# Side-chain edits at the interface of a minibinder with a Desulfurella UPF0102 protein

The surface covered by the binder comprised a stretch of β-strand, the exposed face of a helix and the adjoining loops, with leucines and aromatic residues set among lysines. It belonged to the UPF0102 protein SAMN05660835_01072 from Desulfurella.

Target sequence: MVFGQNCEHRAVSYLKAQGYVVLLRNFKYKGGEIDIIAKKGNVLIFVEVKGRRNLSFGSAKEAVDQNKQKRIIEGSKLFMLKNNLNENDYNIRFDVITIENNKIEWLQDAFA

Starting minibinder, 78 residues in four helices and their loops: SSILEREGFDPKEMKKKRKKLLKFLRAYVKNRGSKKKAKKLIKKIKKRLKDMGLTADNQSDEDMRPVVEFLAEAISKQ

Here is the predicted structure of the unmutated complex.
Amino acid sequence: MVFGQNCEHRAVSYLKAQGYVVLLRNFKYKGGEIDIIAKKGNVLIFVEVKGRRNLSFGSAKEAVDQNKQKRIIEGSKLFMLKNNLNENDYNIRFDVITIENNKIEWLQDAFA
Amino acid sequence: SSILEREGFDPKEMKKKRKKLLKFLRAYVKNRGSKKKAKKLIKKIKKRLKDMGLTADNQSDEDMRPVVEFLAEAISKQ
């Protein structure tokens, strides 16, 4: 199993354990990629997963750079448009999940 | 929409694909009382989502049912 694929699988399992329904993984578009799209009630989240092998570097709070933030926001709009979803029906959140060795950290509302 | 064009999608083709998706979602709402019919429709809806670039690792039918229910609820709000 590829390291990034393992990290995404663990993030999915973690979100499901928190009561989220995972709607889509690895949503790819010309402008970028969103690792996980999930919801709980009327909260719709777009999640970036960061994995680090055997290294304790960077905090879970390390910001997603502004260009990547823009690409993820554009991807969220594309996802909603393709599914005919109205942004006004949801509380939209952009999160980061960091996986370092056996530690999962979830940064809710990390940007936007 | 302008975001579809920036992403290289033909708006007419995307509208056609959305129409097919909606057709199967409406059929799902009508038939979800039958486990057999609901399972078949979930597979068809999964294929429509894949055709629209909206599939990845939501692969088991058990994983797809909550997704289909979410989309069905969303269309009832329109």
């Amino acid at each position: 199993m590829v390291f990034g694929q393992n990290c995404e699988h663990r993030a999915v399992s973690y979100l499901k354990a928190q009561g989220y329904v995972v709607l889509l993984r690895n949503f790819k578009y010309k402008g970028g990629e969103i690792d996980i799209i999930a919801k709980k009630g009327n909260v719709l989240i777009f999640v970036e997963v960061k994995g680090r092998r055997n290294l304790s570097f960077g905090s879970a709070k390390e910001a997603v750079d502004q260009n990547k933030q823009k690409r993820i926001i554009e991807g969220s709009k594309l996802f909603m448009l393709k599914n005919n979803l109205n942004e006004n029906d949801y509380n939209i959140r952009f999160d980061v999940i960091t996986i370092e060795n056996n530690k999962i950290e979830w940064l809710q509302d990390a940007f936007a | 929409s302008s975001i579809l064009e920036r992403e290289g999608f033909d708006p007419k083709e995307m509208k056609k694909k959305r129409k097919k998706l909606l057709k199967f979602l409406r059929a799902y709402v009508k038939n979800r009382g039958s486990k057999k019919k609901a399972k078949k429709l979930i597979k068809k809806i999964k294929k429509r989502l894949k055709d629209m670039g909206l599939t990845a690792d939501n692969q088991s039918d058990e994983d797809m049912r909550p997704v289909v229910e979410f989309l069905a609820e969303a269309i009832s709000k329109q």

Each variant was made from the template, meaning the best design up to that point, and was compared with it. All structures, and every gain, loss or retention of binding, were computed rather than measured.

## Helix 4 and the first loop

With F70E, predicted affinity fell sharply. Phe70, in binder helix 4, had rested against target Leu23, Lys39, Leu85 and Tyr90, whereas the variant could not be placed reliably on the target. A carboxylate was probably a poor substitute for a ring in this largely nonpolar patch, even with a lysine nearby.

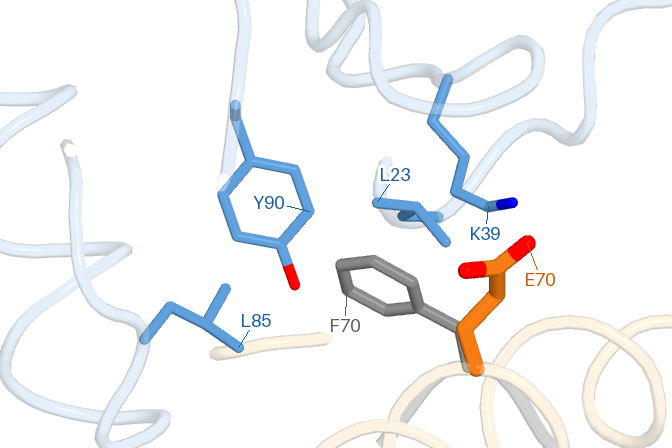
F70E laid onto the template's pose, with the old side chain gray, the new one orange, and target Leu23, Lys39, Leu85 and Tyr90 blue. Each close-up shows one of several predicted models, with close polar atoms joined by dashes; only those that persist from model to model count as bonds in the text.

E7S+F70E came out far behind in the prediction. Glu7, in binder helix 1, had touched target Tyr29, Lys30 and Leu78 and hydrogen-bonded to the backbone of Lys30 and Gly31. No dependable complex emerged, but F70E alone had the same effect, so the serine could not be judged.

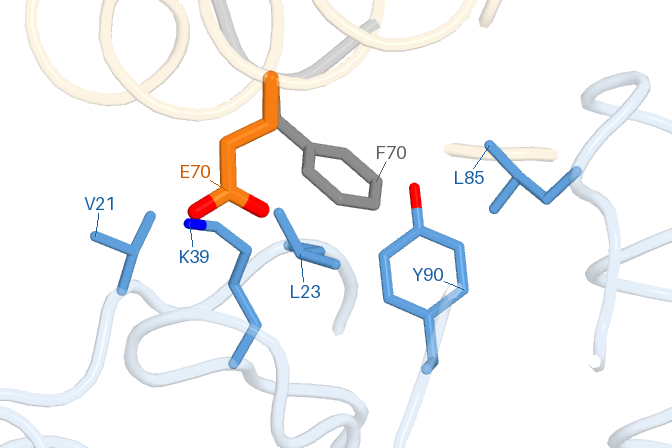
F70E from E7S+F70E, overlaid on the template's pose beside target Val21, Leu23, Lys39, Leu85 and Tyr90.

F9Q greatly reduced predicted binding. Phe9, in the loop between binder helices 1 and 2, had lain against target Lys82, and with glutamine the binder's position became uncertain. An aromatic ring can cover the hydrocarbon stem of a lysine, which a flexible polar side chain presumably did less well.

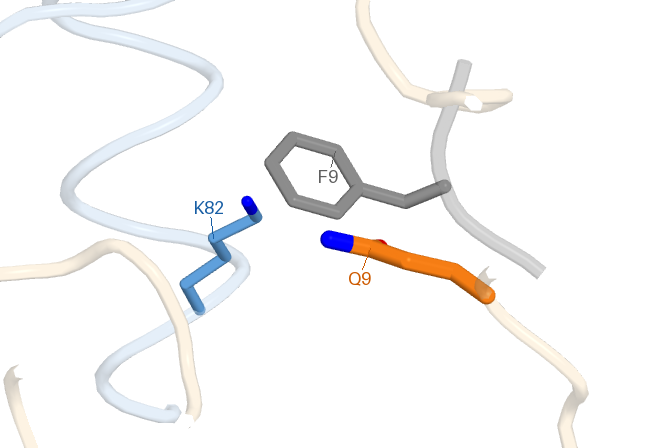
F9Q beside target Lys82.

F9Y greatly improved predicted binding and became the template. Binder Tyr9 kept the contact with target Lys82, hydrogen-bonded to it and also reached Leu78. Elsewhere, binder Ile3 met target Glu74 and binder Arg18 engaged target Lys82 and Asn84, while binder Gln78 lost a hydrogen bond to Asn84. A somewhat larger aromatic side chain seemed to suit the site, although the gain could not be assigned to any one contact.

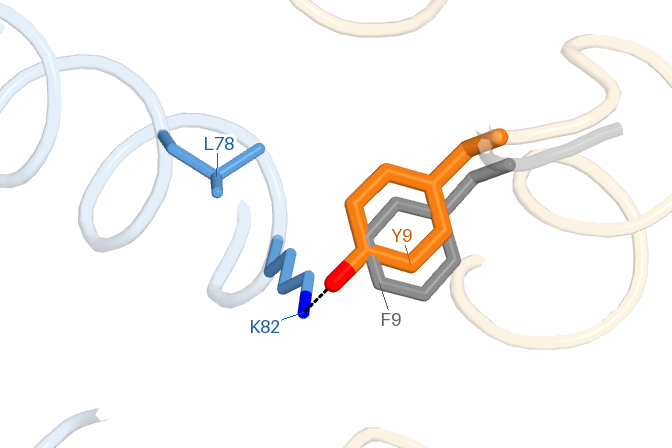
F9Y with target Leu78 and Lys82.

## Around the target helix

For L54Y, computed binding went down steeply. Leu54, in the loop after binder helix 3, had nestled among target Phe27, Phe79 and Lys82. Tyrosine kept Phe79 but exchanged the others for target Leu24 and Asn83, and hydrogen-bonded to the backbone of Leu23. The larger ring apparently could not occupy the leucine's place, and its new contacts did not compensate.

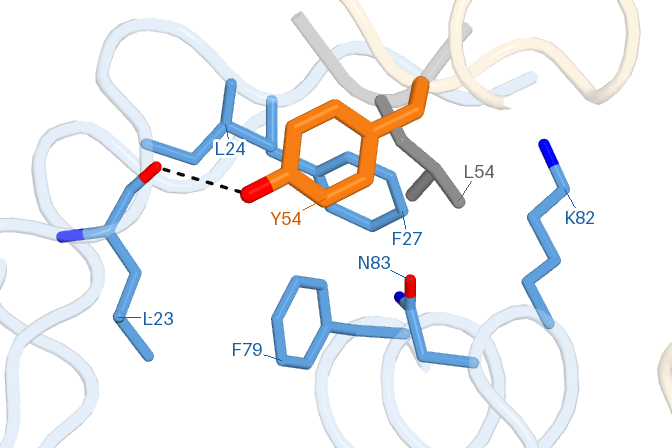
L54Y among target Leu23, Leu24, Phe27, Phe79, Lys82 and Asn83.

The M14Q variant was far inferior by the score. Met14, in binder helix 2, had leaned on target Lys82, which glutamine only grazed. Binder Arg18 also lost its hydrogen bonds to target Leu81 and Asn84, although others formed elsewhere. Since the two side chains are similar in length, the result suggested a preference for nonpolar contact along the lysine.

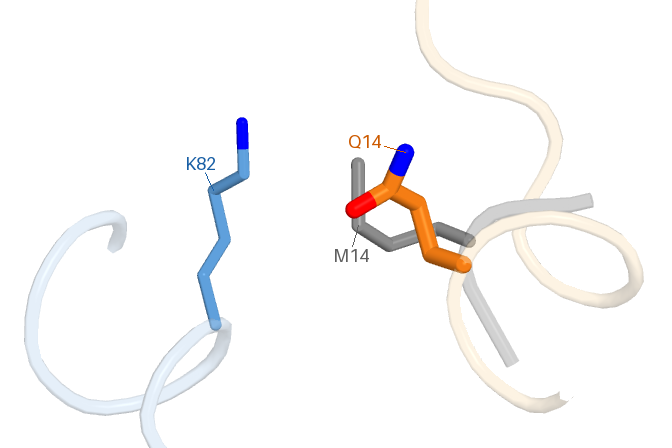
M14Q next to target Lys82.

Predicted affinity fell markedly with L4E. Both leucine and glutamate at this position in binder helix 1 touched target Leu81, but neighbouring binder Ile3 lost contact with target Lys77 and Leu78, and binder Tyr9 also left Leu78. Placing a charge against a leucine may have unsettled the surrounding packing.

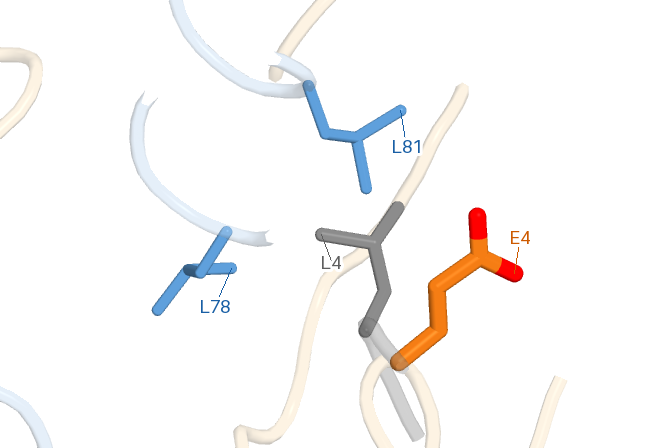
L4E with target Leu78 and Leu81.

L54K+F70N lowered computed binding by a wide margin. The edits replaced the binder leucine lying against target Phe27 and Phe79 and the binder ring lying against target Leu23, Leu85 and Tyr90, and no trustworthy arrangement resulted. Polar side chains plausibly suited neither patch, but their separate costs remained unknown.

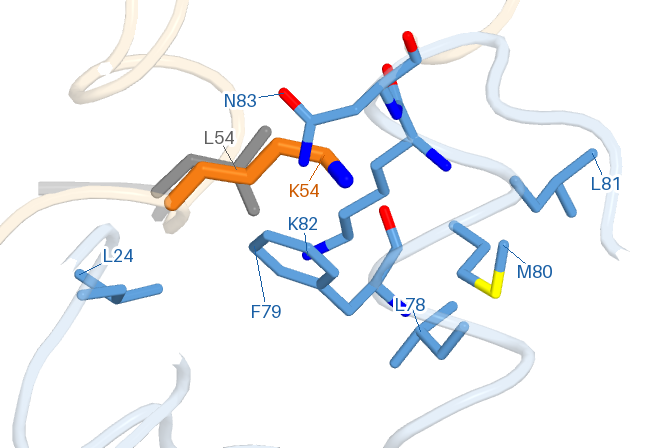
L54K overlaid on the template's pose near target Leu24, Phe79, Lys82 and Asn83.

E7F left predicted binding essentially unchanged and was not retained. The phenylalanine in binder helix 1 still touched target Tyr29, Lys30 and Leu78 and added Glu74, but lacked the glutamate's hydrogen bonds to the target backbone. Binder Ile3 lost its own contact with Glu74. Broader packing may have roughly offset the missing polar interactions.

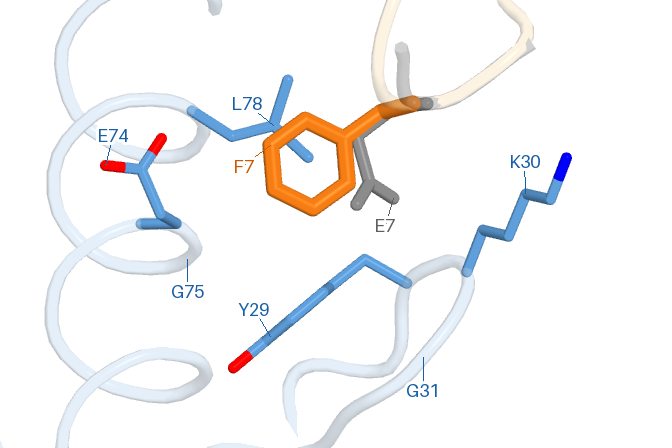
E7F among target Tyr29, Lys30, Gly31, Glu74 and Leu78.

With L71H, the design came out behind in the prediction. Histidine, like the leucine it replaced in binder helix 4, lay against target Asn83. Around it, binder Arg18 switched its hydrogen bond from the backbone of target Leu81 to that of Asn83 and left Lys82, while other contacts came and went. These mixed changes did not clearly explain the decline.

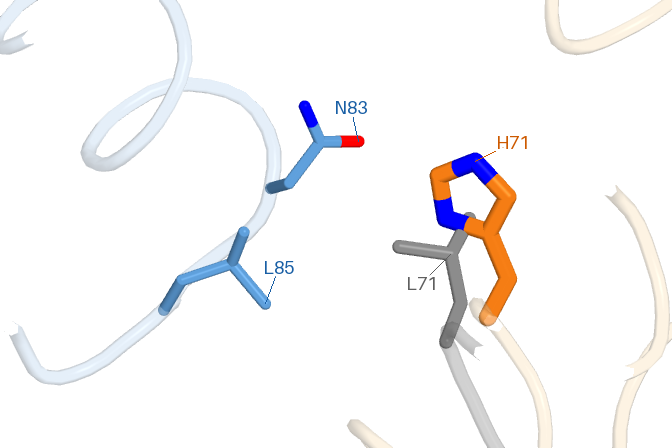
L71H beside target Asn83 and Leu85.

Y9S brought a large fall in predicted affinity. Binder Tyr9 had covered target Leu78 and Lys82 and hydrogen-bonded to the lysine, whereas the serine variant had no well-defined placement. A hydroxyl on a short side chain was evidently insufficient. Together with F9Q, this pointed to the aromatic ring as the important feature.

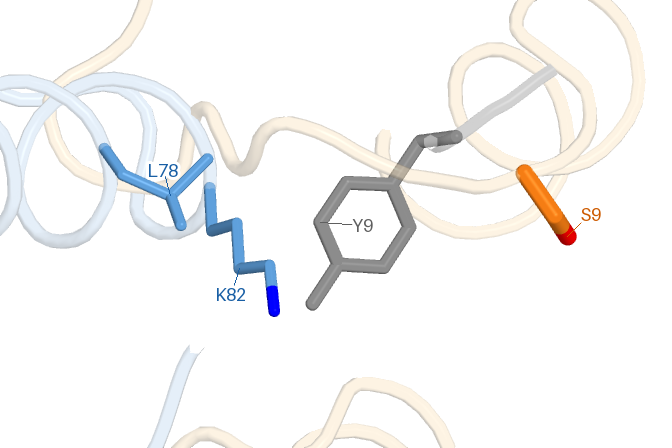
Y9S superimposed on the template's pose, with target Leu78 and Lys82.

## The strand edge and the flanking contacts

Computed binding went up with T55N, which joined F9Y in the template. In the binder loop after helix 3, threonine had only brushed target Leu24, and asparagine made similarly faint contact with Leu24 and Arg25. However, binder Leu54 now reached target Leu24, binder Gln59 hydrogen-bonded to the backbone of target Val22, and binder Asp63 formed a salt bridge with target Lys16. The benefit was probably indirect, arising from the way the loop sat.

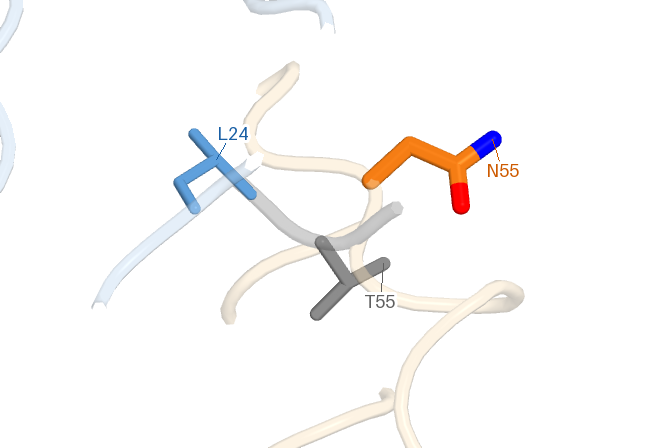
T55N near target Leu24.

R6M+F70Y was greatly inferior by the score. Arg6, in binder helix 1, had formed a salt bridge with target Glu74 that methionine cannot make, and tyrosine added a hydroxyl to the binder ring facing target Leu23, Lys39, Leu85 and Tyr90. The complex could not be modelled with confidence, and neither edit could be singled out as the cause.

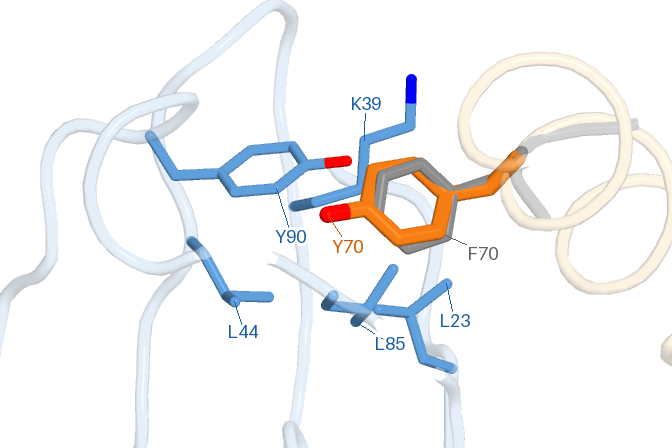
F70Y laid onto the template's pose among target Leu23, Lys39, Leu44, Leu85 and Tyr90.

After Y9W, predicted affinity stayed about level, and the template kept tyrosine. Binder Trp9 lay against target Lys82 without the tyrosine's hydrogen bond, while binder Gln78 gained one to target Asn84. The bond to the lysine thus seemed dispensable when a large aromatic side chain filled the position.

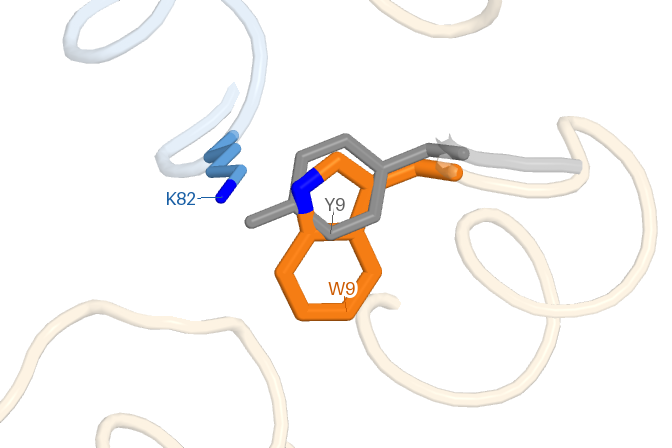
Y9W against target Lys82.

Q59Y came out well behind in the prediction. Binder Gln59, in the loop before helix 4, had hydrogen-bonded to the backbone of target Val22. Tyrosine instead spread over target Leu23, Leu24 and Arg25 and bonded to the backbone of the latter two, while the salt bridge from binder Asp63 to target Lys16 disappeared. That loss may have contributed, but the contacts did not readily account for so large a drop.

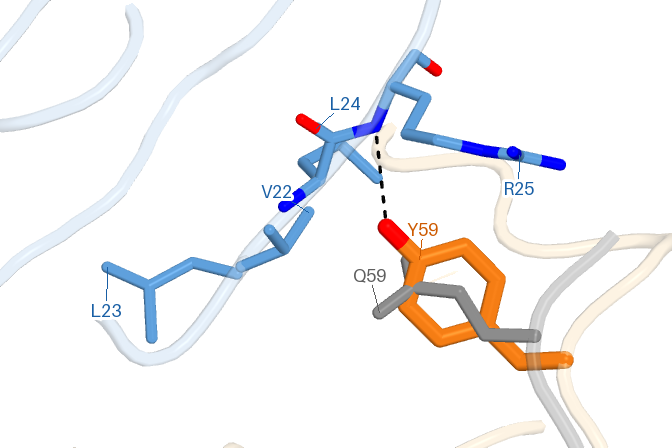
Q59Y along target Val22, Leu23, Leu24 and Arg25.

Q78E made no appreciable difference to computed binding and was not carried forward. The binder's terminal glutamine had scarcely reached target Asn84, and glutamate hydrogen-bonded to it. Meanwhile, binder Met14 and Arg18 lost contact with target Lys82, so gains and losses may have cancelled.

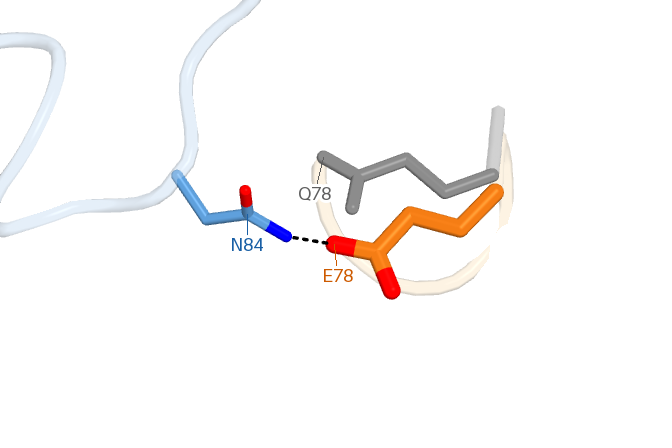
Q78E beside target Asn84.

Predicted affinity rose with R6Y+Q59L, and both edits entered the template. In binder helix 1, Tyr6 gave up the arginine's salt bridge with target Glu74, lay against target Lys30 and hydrogen-bonded to it through its own backbone. Binder Leu59 exchanged the bond to target Val22 for packing against Arg25. Binder Tyr9 gained target Leu78 and Leu81 but lost its hydrogen bond to Lys82, and binder Ile3 left target Lys77 and Leu78. Both new side chains could plausibly cover the stems of basic residues, but neither was tested alone.

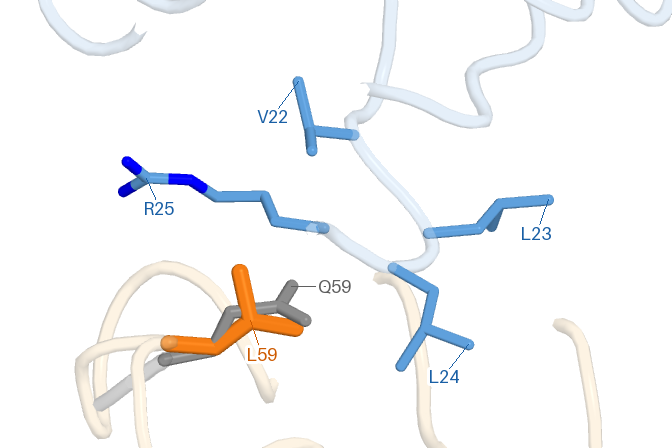
Q59L with target Val22, Leu23, Leu24 and Arg25.

With F70G, predicted binding was severely reduced. Glycine left binder helix 4 with no side chain to set against target Leu23, Lys39, Leu85 and Tyr90, and no reliable complex was obtained. Because this edit added no charge, it suggested that losing the ring was costly in itself, although glycine can also destabilize a helix.

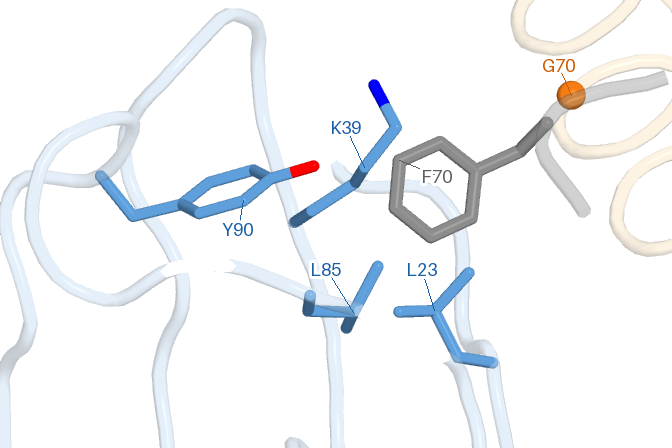
F70G overlaid on the template's pose, with target Leu23, Lys39, Leu85 and Tyr90.

A56G sent computed binding down sharply. Ala56, in the binder loop after helix 3, had only skimmed target Leu24, and glycine made marginal contact with Leu24, Arg25 and Asn26. Binder Asp57 gained hydrogen bonds to target Arg25 and Asn26, but binder Leu54, Tyr9 and Arg18 lost target Leu24, Leu78 and Asn83, respectively. The flexibility of glycine may have let the loop settle in a less favorable shape.

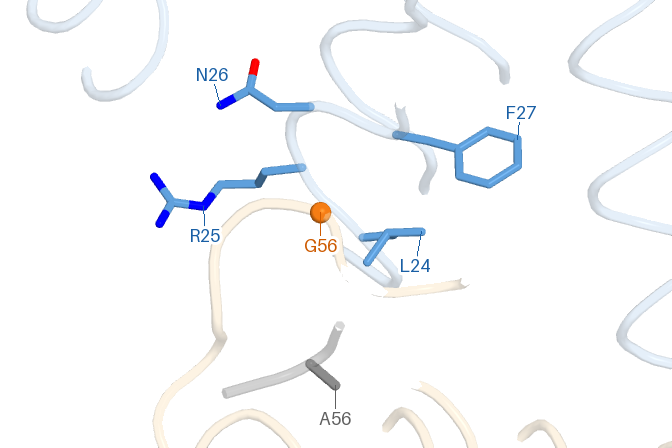
A56G, with the template laid onto the variant's pose beside target Leu24, Arg25, Asn26 and Phe27.

## The interface as a whole

The best design overall carried R6Y+F9Y+T55N+Q59L. It came out far ahead of the starting design in the prediction, and its interface was modelled with confidence.

Final sequence: SSILEYEGYDPKEMKKKRKKLLKFLRAYVKNRGSKKKAKKLIKKIKKRLKDMGLNADNLSDEDMRPVVEFLAEAISKQ

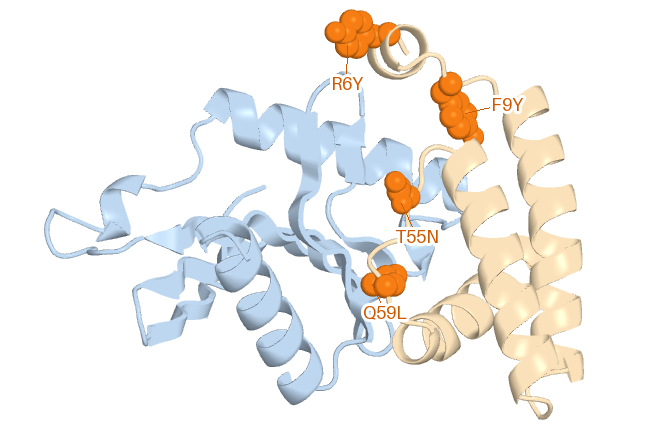
The final complex, with the target pale blue, the binder pale orange and the side chains that differ from the start as orange spheres.

The predictions favored a binder that met this target with well-fitted nonpolar side chains. Binder position 70 called for phenylalanine against target Leu23, Lys39, Leu85 and Tyr90. Target Lys82 was best surrounded by a large aromatic residue at binder position 9, either tyrosine or tryptophan, with methionine at 14 and leucine at 54, the last also meeting target Phe27 and Phe79. Leucine was preferred to the polar alternatives tried at binder positions 4 and 71.

The edges allowed more variety. Binder position 7 accepted glutamate or phenylalanine, position 78 accepted glutamine or glutamate, and Tyr6 and Leu59 were favored as a pair. Binder Asn55 and Ala56 were preferred despite making little contact, probably because they shaped the loop.

The predictions argued against small or nonaromatic polar residues at binder positions 9 and 70, charge at 4, glutamine at 14, tyrosine at 54 or 59, and glycine at 56. Additional hydrogen bonds were no assurance of better predicted binding, particularly when they came at the expense of existing nonpolar packing.